# An antibody Fv against thioredoxin

The surface of thioredoxin covered by this antibody Fv spanned two helices, a stretch of β-strand and adjoining loops, mixing exposed hydrophobic side chains with acidic ones. All structures and binding effects described here were computed, and only experiments could confirm them.

Target sequence: MIKVMSPSALEEQTKERALVVFSAPAWCAPCRALKPHVEALSNEVDYPVVDVDIDEAEAIRVMYDVMSVPRIYEFVNGEPVRELKGRTILALRTELAAE

Starting Fv: VH: DVQLQESGPSLVKPSQTLSLTCSVTGDSIRNKQWSWIRKFPGNRLEYMGYVNADGSTKYNPSLKSRISITRDTSKNQYYLDLNSVTTEDTATYYCANRRLYYWGQGTLVTVSA VL: DIVLTQSPATLSVTPGNSVSLSCRASQSLSDAFHWYQQKSHESPRLLIKYISERISGIPSRFSGSGSGTDFTLSINSVETEDFGMYFCQQFMSKNKTFGGGTKLEIK

Computed backbone of the complex, before any changes:
Amino acid sequence: MIKVMSPSALEEQTKERALVVFSAPAWCAPCRALKPHVEALSNEVDYPVVDVDIDEAEAIRVMYDVMSVPRIYEFVNGEPVRELKGRTILALRTELAAE
Amino acid sequence: DVQLQESGPSLVKPSQTLSLTCSVTGDSIRNKQWSWIRKFPGNRLEYMGYVNADGSTKYNPSLKSRISITRDTSKNQYYLDLNSVTTEDTATYYCANRRLYYWGQGTLVTVSA
Amino acid sequence: DIVLTQSPATLSVTPGNSVSLSCRASQSLSDAFHWYQQKSHESPRLLIKYISERISGIPSRFSGSGSGTDFTLSINSVETEDFGMYFCQQFMSKNKTFGGGTKLEIK
Repeated sequence: MIKVMSPSALEEQTKERALVVFSAPAWCAPCRALKPHVEALSNEVDYPVVDVDIDEAEAIRVMYDVMSVPRIYEFVNGEPVRELKGRTILALRTELAAE
Repeated sequence: DVQLQESGPSLVKPSQTLSLTCSVTGDSIRNKQWSWIRKFPGNRLEYMGYVNADGSTKYNPSLKSRISITRDTSKNQYYLDLNSVTTEDTATYYCANRRLYYWGQGTLVTVSA
Repeated sequence: DIVLTQSPATLSVTPGNSVSLSCRASQSLSDAFHWYQQKSHESPRLLIKYISERISGIPSRFSGSGSGTDFTLSINSVETEDFGMYFCQQFMSKNKTFGGGTKLEIK
């Protein structure tokens, strides 16, 4: 996965299709449980899977009004187009295929 | 290319609701976020808010319960409603995408008795 | 709200000379900062995104710089088409705000 901490870095990685994972690994146990799944997904897709730690990236957190973690969004052309609800690689593959 | 066009009345009476339409061509509004901005006499710009792809909204706190931003994906349009207007709401109103990269031409709305 | 203070309010310049426009934020920003140009009878146009990234089609005579609370738009060798209003904008906070603008006019 690709870690980003600024709005400009996020736009660069989401110019085309990308997945953006909002997490807080220091205190969010569900985020830590999700990480192996999104890491594995990042190795099988041909677009970026971006890691945003909301404790390190306040501008991004505010920009997208992230009130809870984990959150997973599909981005196209720098804009979030849908939120993904899957928390395993199988569930995420199924949601991505339905696009 | 994406184009945005504002439409609606140019004159609104105090205490009424200001209602504007933004028509989007060259792209679908579905799955994207769309904003309203206004420019007061004296060149002050104010961000009013946006509507998300899922229909949820985020508003400037100064406009709180007076503002509503909605959309109709079948018409490829989104809307501004501003309730209980006063003369202080006289401004040029712009529609734009969420990142403010693309703006409409603007429409002047005068609030006057 | 984050207040952006632009200075000067009006800047008179002879074409061919260079100018700098200032924007100061009431608190530190990440790169969540843009510059807009608005010519007479036109809508605002995004000029520079993320402090220093010029938008495609914007002439190289425009450049942005700064960090923290202090940001600058520079125009090398001003051309007659450059006259108009310039606004800075922040999106670090929930409530996006703009500066009061700098009017660039012919001397």

The prefixes H: and L: mark the antibody's heavy and light chains, and unprefixed residues belong to thioredoxin. Numbering runs sequentially along each chain, without an antibody numbering scheme. Each mutant was built from and compared with the baseline, the best design up to that point.

## 1. L:Asp31→Trp and L:Ser93→Lys

L:Asp31, in CDR-L1, hydrogen-bonded to Ser6 and Ser8 at the start of a target helix, while L:Ser93 in CDR-L3 only grazed Val62. The mutant was a poorer predicted binder. It could not be placed reliably on the target. Tryptophan cannot accept hydrogen bonds as a carboxylate does, a plausible cost, although the lysine may also have contributed.

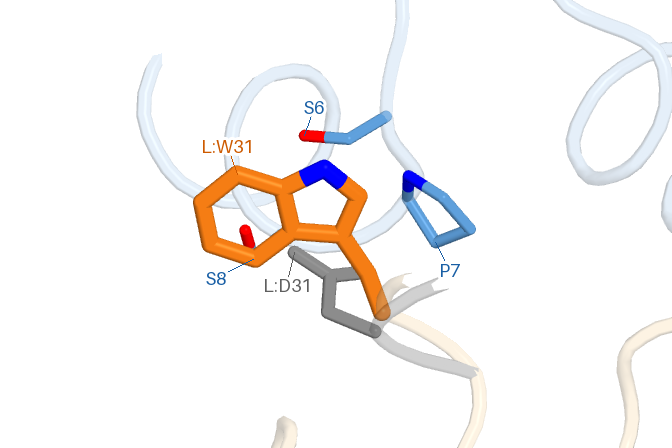
L:Asp31→Trp is overlaid on the baseline pose near Ser6, Pro7 and Ser8, with the old side chain gray, the new one orange and target residues blue. Throughout, dashed lines are the polar contacts of just the one model drawn; the text follows the consensus of the predictions, so the two can differ.

## 2. L:Tyr50→Ser

L:Tyr50, in CDR-L2, lay against Pro7, Ser8 and Glu11 and hydrogen-bonded to the glutamate. Serine here gave a poorer predicted binder, with no dependable binding geometry. Although serine keeps a hydroxyl, it is probably too short to reach Glu11 or cover the helix as the ring did.

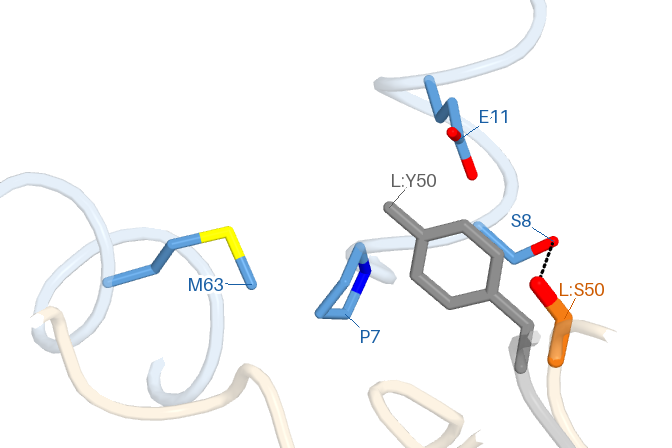
L:Tyr50→Ser is shown with Pro7, Ser8, Glu11 and Met63.

## 3. H:Lys58→Leu and L:Lys49→His

Both lysines formed salt bridges, H:Lys58 in CDR-H2 with Asp65 and the framework residue L:Lys49 with Glu11. Replacing them produced a poorer predicted binder whose placement was uncertain. Leucine is uncharged and histidine mostly so at neutral pH, so the loss of either ion pair could have been responsible.

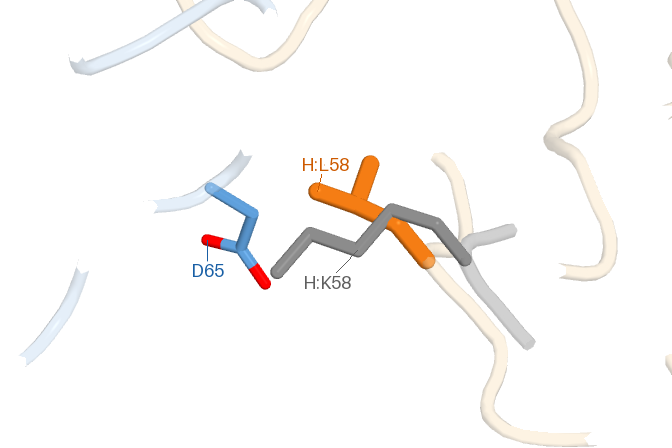
H:Lys58→Leu is shown beside Asp65.

## 4. H:Lys58→His and L:Ala32→Leu

Here the partner of Asp65 was changed along with L:Ala32, a CDR-L1 residue in marginal contact with Pro7. This mutant was a poorer predicted binder, and no trustworthy pose emerged. Histidine lacks lysine's reach and steady charge, and leucine may have crowded the space beside Pro7; the two effects could not be separated.

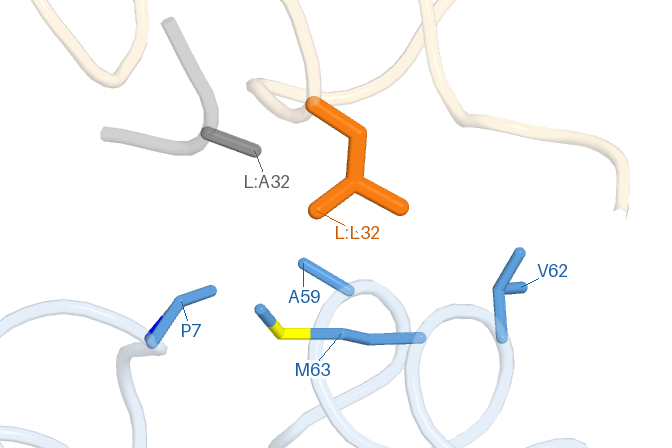
L:Ala32→Leu is shown with Pro7, Ala59, Val62 and Met63.

## 5. L:Asp31→Leu and L:Tyr50→Glu

Both original residues engaged the same helix, the aspartate at Ser6 and Ser8 and the tyrosine from Pro7 to Glu11. The result was a poorer predicted binder without a well-defined complex. Leucine offers the serines no hydrogen bonds, and a glutamate near Glu11 would be expected to repel it.

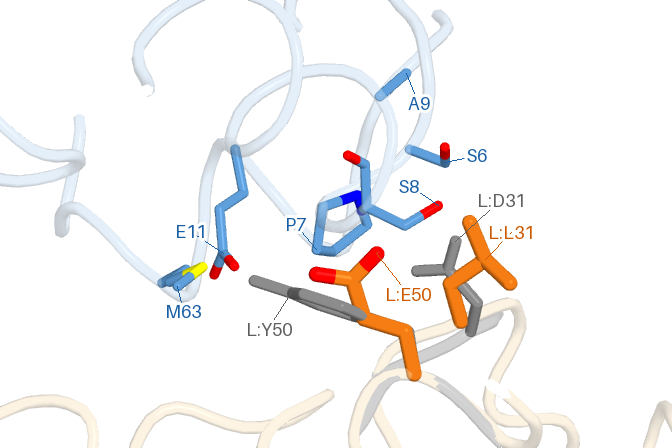
L:Tyr50→Glu and L:Asp31→Leu are overlaid on the baseline pose, with Ser6, Pro7, Ser8, Ala9, Glu11 and Met63.

## 6. H:Arg98→Phe and L:Asp31→Asn

H:Arg98, in CDR-H3, hydrogen-bonded to the Met63 backbone and rested against Met63 and Tyr64, while L:Asp31 held the two serines. Together the substitutions made a poorer predicted binder, whose contacts could not be assigned with confidence. A phenyl ring cannot replace arginine's hydrogen bond, but the accompanying asparagine left its share of the effect unclear.

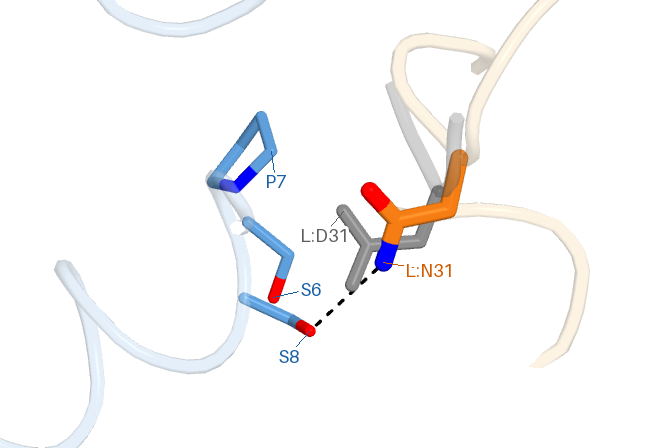
L:Asp31→Asn is shown with Ser6, Pro7 and Ser8.

## 7. L:Asp31→Asn

This mutant changed only the aspartate bonded to Ser6 and to the side chain and backbone of Ser8. It was a poorer predicted binder and lacked a reliable pose. Asparagine has nearly the same shape, which suggests that the carboxylate itself mattered. The first turn of a helix exposes backbone NH groups and often suits a negatively charged partner.

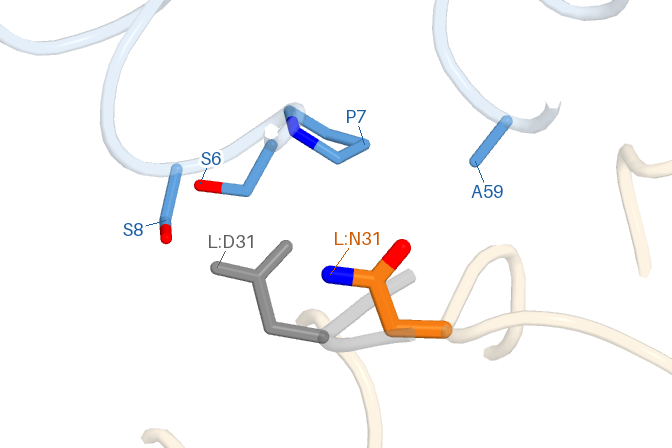
L:Asp31→Asn is shown with Ser6, Pro7, Ser8 and Ala59.

## 8. H:Asn31→Phe and H:Tyr101→Arg

H:Asn31 in CDR-H1 leaned on Val81, and H:Tyr101 in CDR-H3 both touched and hydrogen-bonded to Glu11. The pair yielded a poorer predicted binder, with its orientation unresolved. Phenylalanine near a valine and arginine near a glutamate both look complementary, but one or both may have fitted badly in the available space.

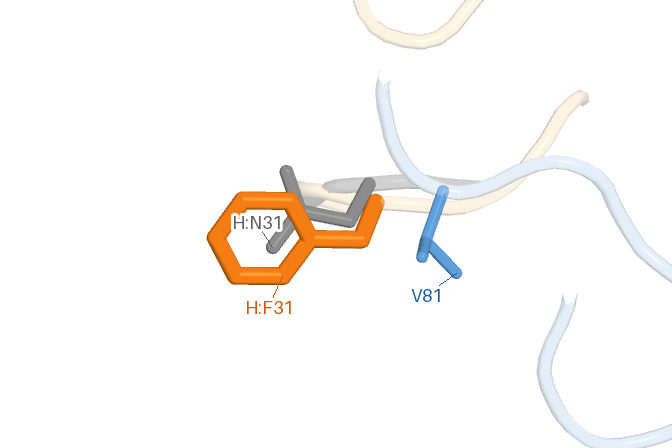
H:Asn31→Phe is overlaid on the baseline pose beside Val81.

## 9. H:Ala53→Tyr

H:Ala53, in CDR-H2, made only glancing contact with Val81 on the target strand. The mutant was a far better predicted binder and became the baseline. The tyrosine lay along Pro80, Val81 and Arg82. Its broad ring probably buried surface that a methyl group could not reach, and as the sole substitution it accounted for the gain.

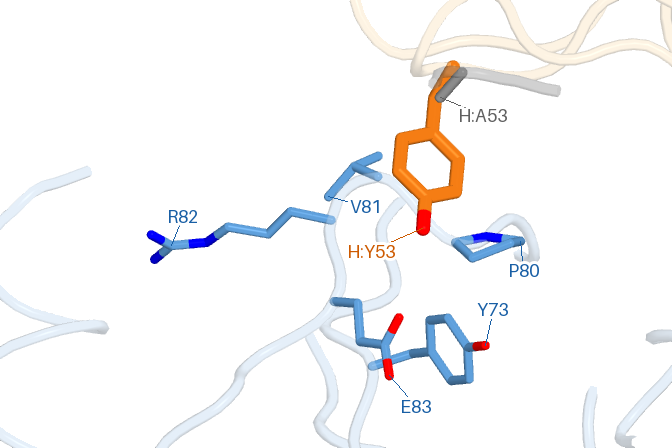
H:Ala53→Tyr is shown with Tyr73, Pro80, Val81, Arg82 and Glu83.

## 10. L:Glu53→Gln and L:Met92→Val

L:Glu53 in CDR-L2 brushed Ser8, and L:Met92 in CDR-L3 sat against Ala59. A better predicted binder resulted, and both substitutions were carried forward. The new residues kept much the same contacts, while L:Ser30 and L:Ala32 now packed against Pro7. Removing a negative charge near an acidic surface may have helped, or the compact valine may have let the light chain settle closer; neither was tested alone.

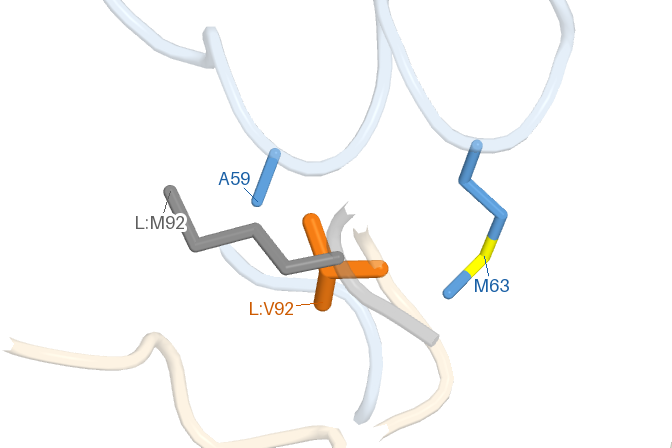
L:Met92→Val is shown with Ala59 and Met63.

## 11. H:Tyr53→Pro and L:Tyr50→Phe

H:Tyr53 covered Pro80 through Arg82, and L:Tyr50 combined helix packing with a hydrogen bond to Glu11. Changing both gave a poorer predicted binder. Proline scarcely reached Pro80, and phenylalanine preserved the packing but not the hydrogen bond. Also lost were the hydrogen bond from H:Gln33 to the Pro80 backbone, a salt bridge between H:Arg98 and Glu79, and the contact of L:Ser30 with Pro7. Reduced strand coverage and the missing hydroxyl were both plausible causes.

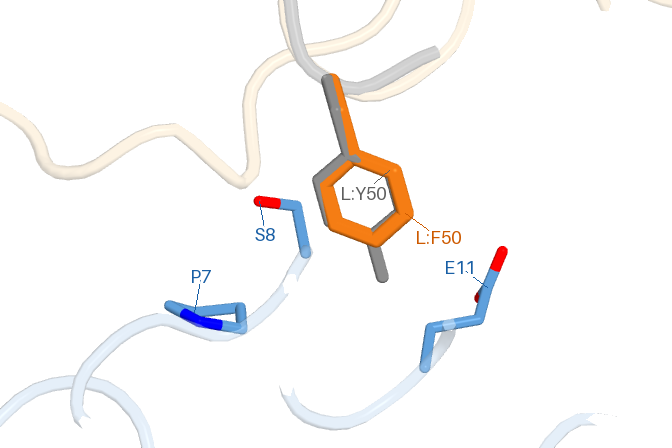
L:Tyr50→Phe is shown with Pro7, Ser8 and Glu11.

## 12. H:Tyr53→Arg and L:Tyr50→Arg

The same two tyrosines, one on the strand and one on the helix, were exchanged for arginines. This was a far poorer predicted binder, for which no credible pose was found. Flexible, charged side chains probably substituted badly for the rings, and at H:53 the charge may also have been repelled by Arg82.

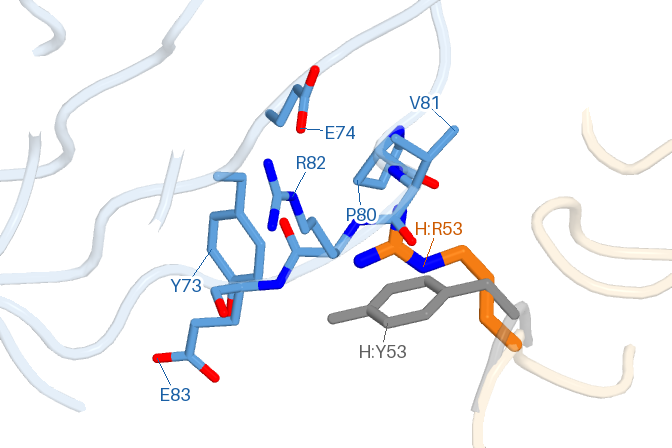
H:Tyr53→Arg is overlaid on the baseline pose, with Tyr73, Glu74, Pro80, Val81, Arg82 and Glu83.

## 13. H:Tyr53→Glu and H:Arg99→His

The strand-covering tyrosine was replaced along with H:Arg99 of CDR-H3, which formed salt bridges to Glu11 and Glu79 and lay against Gly78. The mutant proved a far poorer predicted binder. Glutamate only skimmed Tyr73, Pro80 and Val81, histidine touched Met63 and formed neither salt bridge, and H:Gln33 lost its hydrogen bond to Pro80. The combined loss of aromatic packing and charge pairing likely explained the decline.

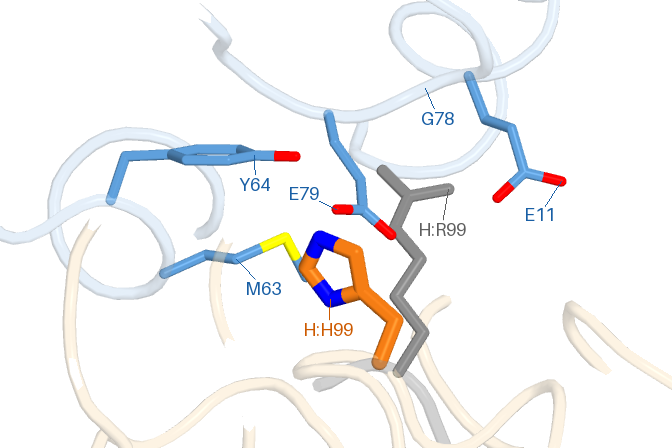
H:Arg99→His is shown with Glu11, Met63, Tyr64, Gly78 and Glu79.

## 14. L:Phe91→Pro and L:Lys94→Val

In CDR-L3, L:Phe91 rested on Met63, while L:Lys94 was by now only loosely in touch with Val62 and Asp65. The mutant was a better predicted binder and replaced the baseline. Proline kept the Met63 contact and L:Val92 gained one, but L:Val94 had no persistent partner. Packing was lost between H:Lys58 and Asp65, H:Arg98 and Tyr64, and L:Ser30 and Pro7. These contacts did not clearly explain the improvement, though proline may have stiffened the loop favorably.

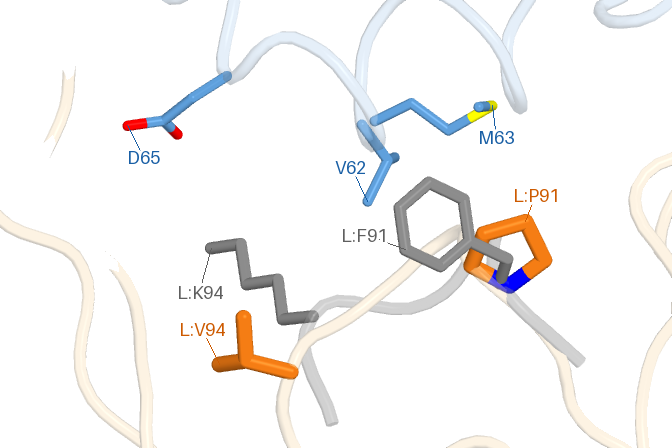
L:Phe91→Pro and L:Lys94→Val are shown with Val62, Met63 and Asp65.

## 15. H:Gln33→Tyr and H:Arg98→Ile

H:Gln33 in CDR-H1 hydrogen-bonded to the Pro80 backbone, and H:Arg98 linked the Met63 backbone with Glu79. The substitutions led to a poorer predicted binder. Tyrosine retained the hydrogen bond and added packing on Glu79 and Pro80, whereas isoleucine made only faint contact with Glu79. H:Arg99 shifted its backbone hydrogen bond from Asn77 to Gly78 and stopped packing against Glu79. Losing the polar interactions of H:Arg98 probably outweighed anything the new ring offered.

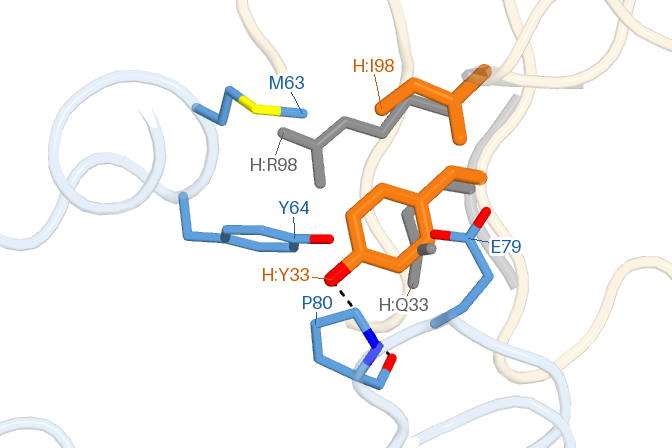
H:Gln33→Tyr and H:Arg98→Ile are shown with Met63, Tyr64, Glu79 and Pro80.

## What the predictions favor on this surface

The best design was mutant 14, which carried H:Ala53→Tyr, L:Glu53→Gln, L:Phe91→Pro, L:Met92→Val and L:Lys94→Val. It was a far better predicted binder than the starting Fv, with a confidently modelled interface.

Final Fv: VH: DVQLQESGPSLVKPSQTLSLTCSVTGDSIRNKQWSWIRKFPGNRLEYMGYVNYDGSTKYNPSLKSRISITRDTSKNQYYLDLNSVTTEDTATYYCANRRLYYWGQGTLVTVSA VL: DIVLTQSPATLSVTPGNSVSLSCRASQSLSDAFHWYQQKSHESPRLLIKYISQRISGIPSRFSGSGSGTDFTLSINSVETEDFGMYFCQQPVSVNKTFGGGTKLEIK

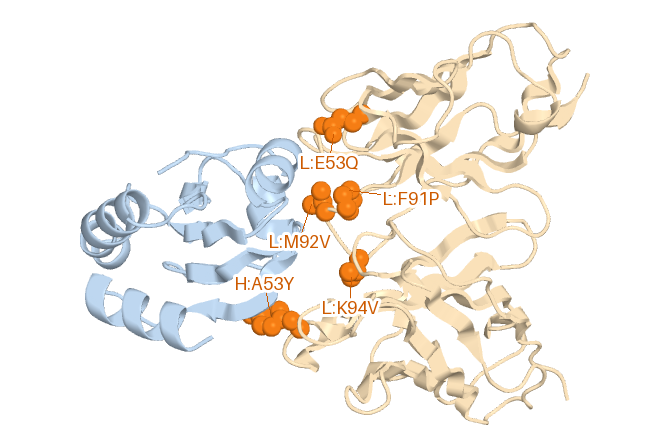
The final complex is shown with thioredoxin pale blue, the Fv pale orange and the substituted side chains as orange spheres.

Single substitutions gave the clearest guidance. The predictions favored tyrosine at H:53 to cover Pro80 through Arg82, tyrosine at L:50 to pack on the helix and hydrogen-bond to Glu11, and aspartate at L:31 for Ser6 and Ser8.

Paired substitutions suggested, less firmly, keeping positive charges opposite the target's acids: H:Arg99 for Glu11 and Glu79, H:Arg98 for Glu79 and the Met63 backbone, L:Lys49 for Glu11, and H:Lys58 for Asp65. H:Tyr101 and H:Gln33 supplied further hydrogen bonds, to Glu11 and the Pro80 backbone. Compact nonpolar residues suited the hydrophobic patch, with L:Ala32 against Pro7, L:Pro91 against Met63, and L:Val92 against Val62 and Met63.

The predictions argued against neutralizing L:Asp31 or the basic residues in salt bridges, and against trading the rings at H:53 and L:50 for small or charged side chains. Every gain came from changing weakly engaged or purely packing positions while leaving the hydrogen-bonding and ion-pairing residues in place.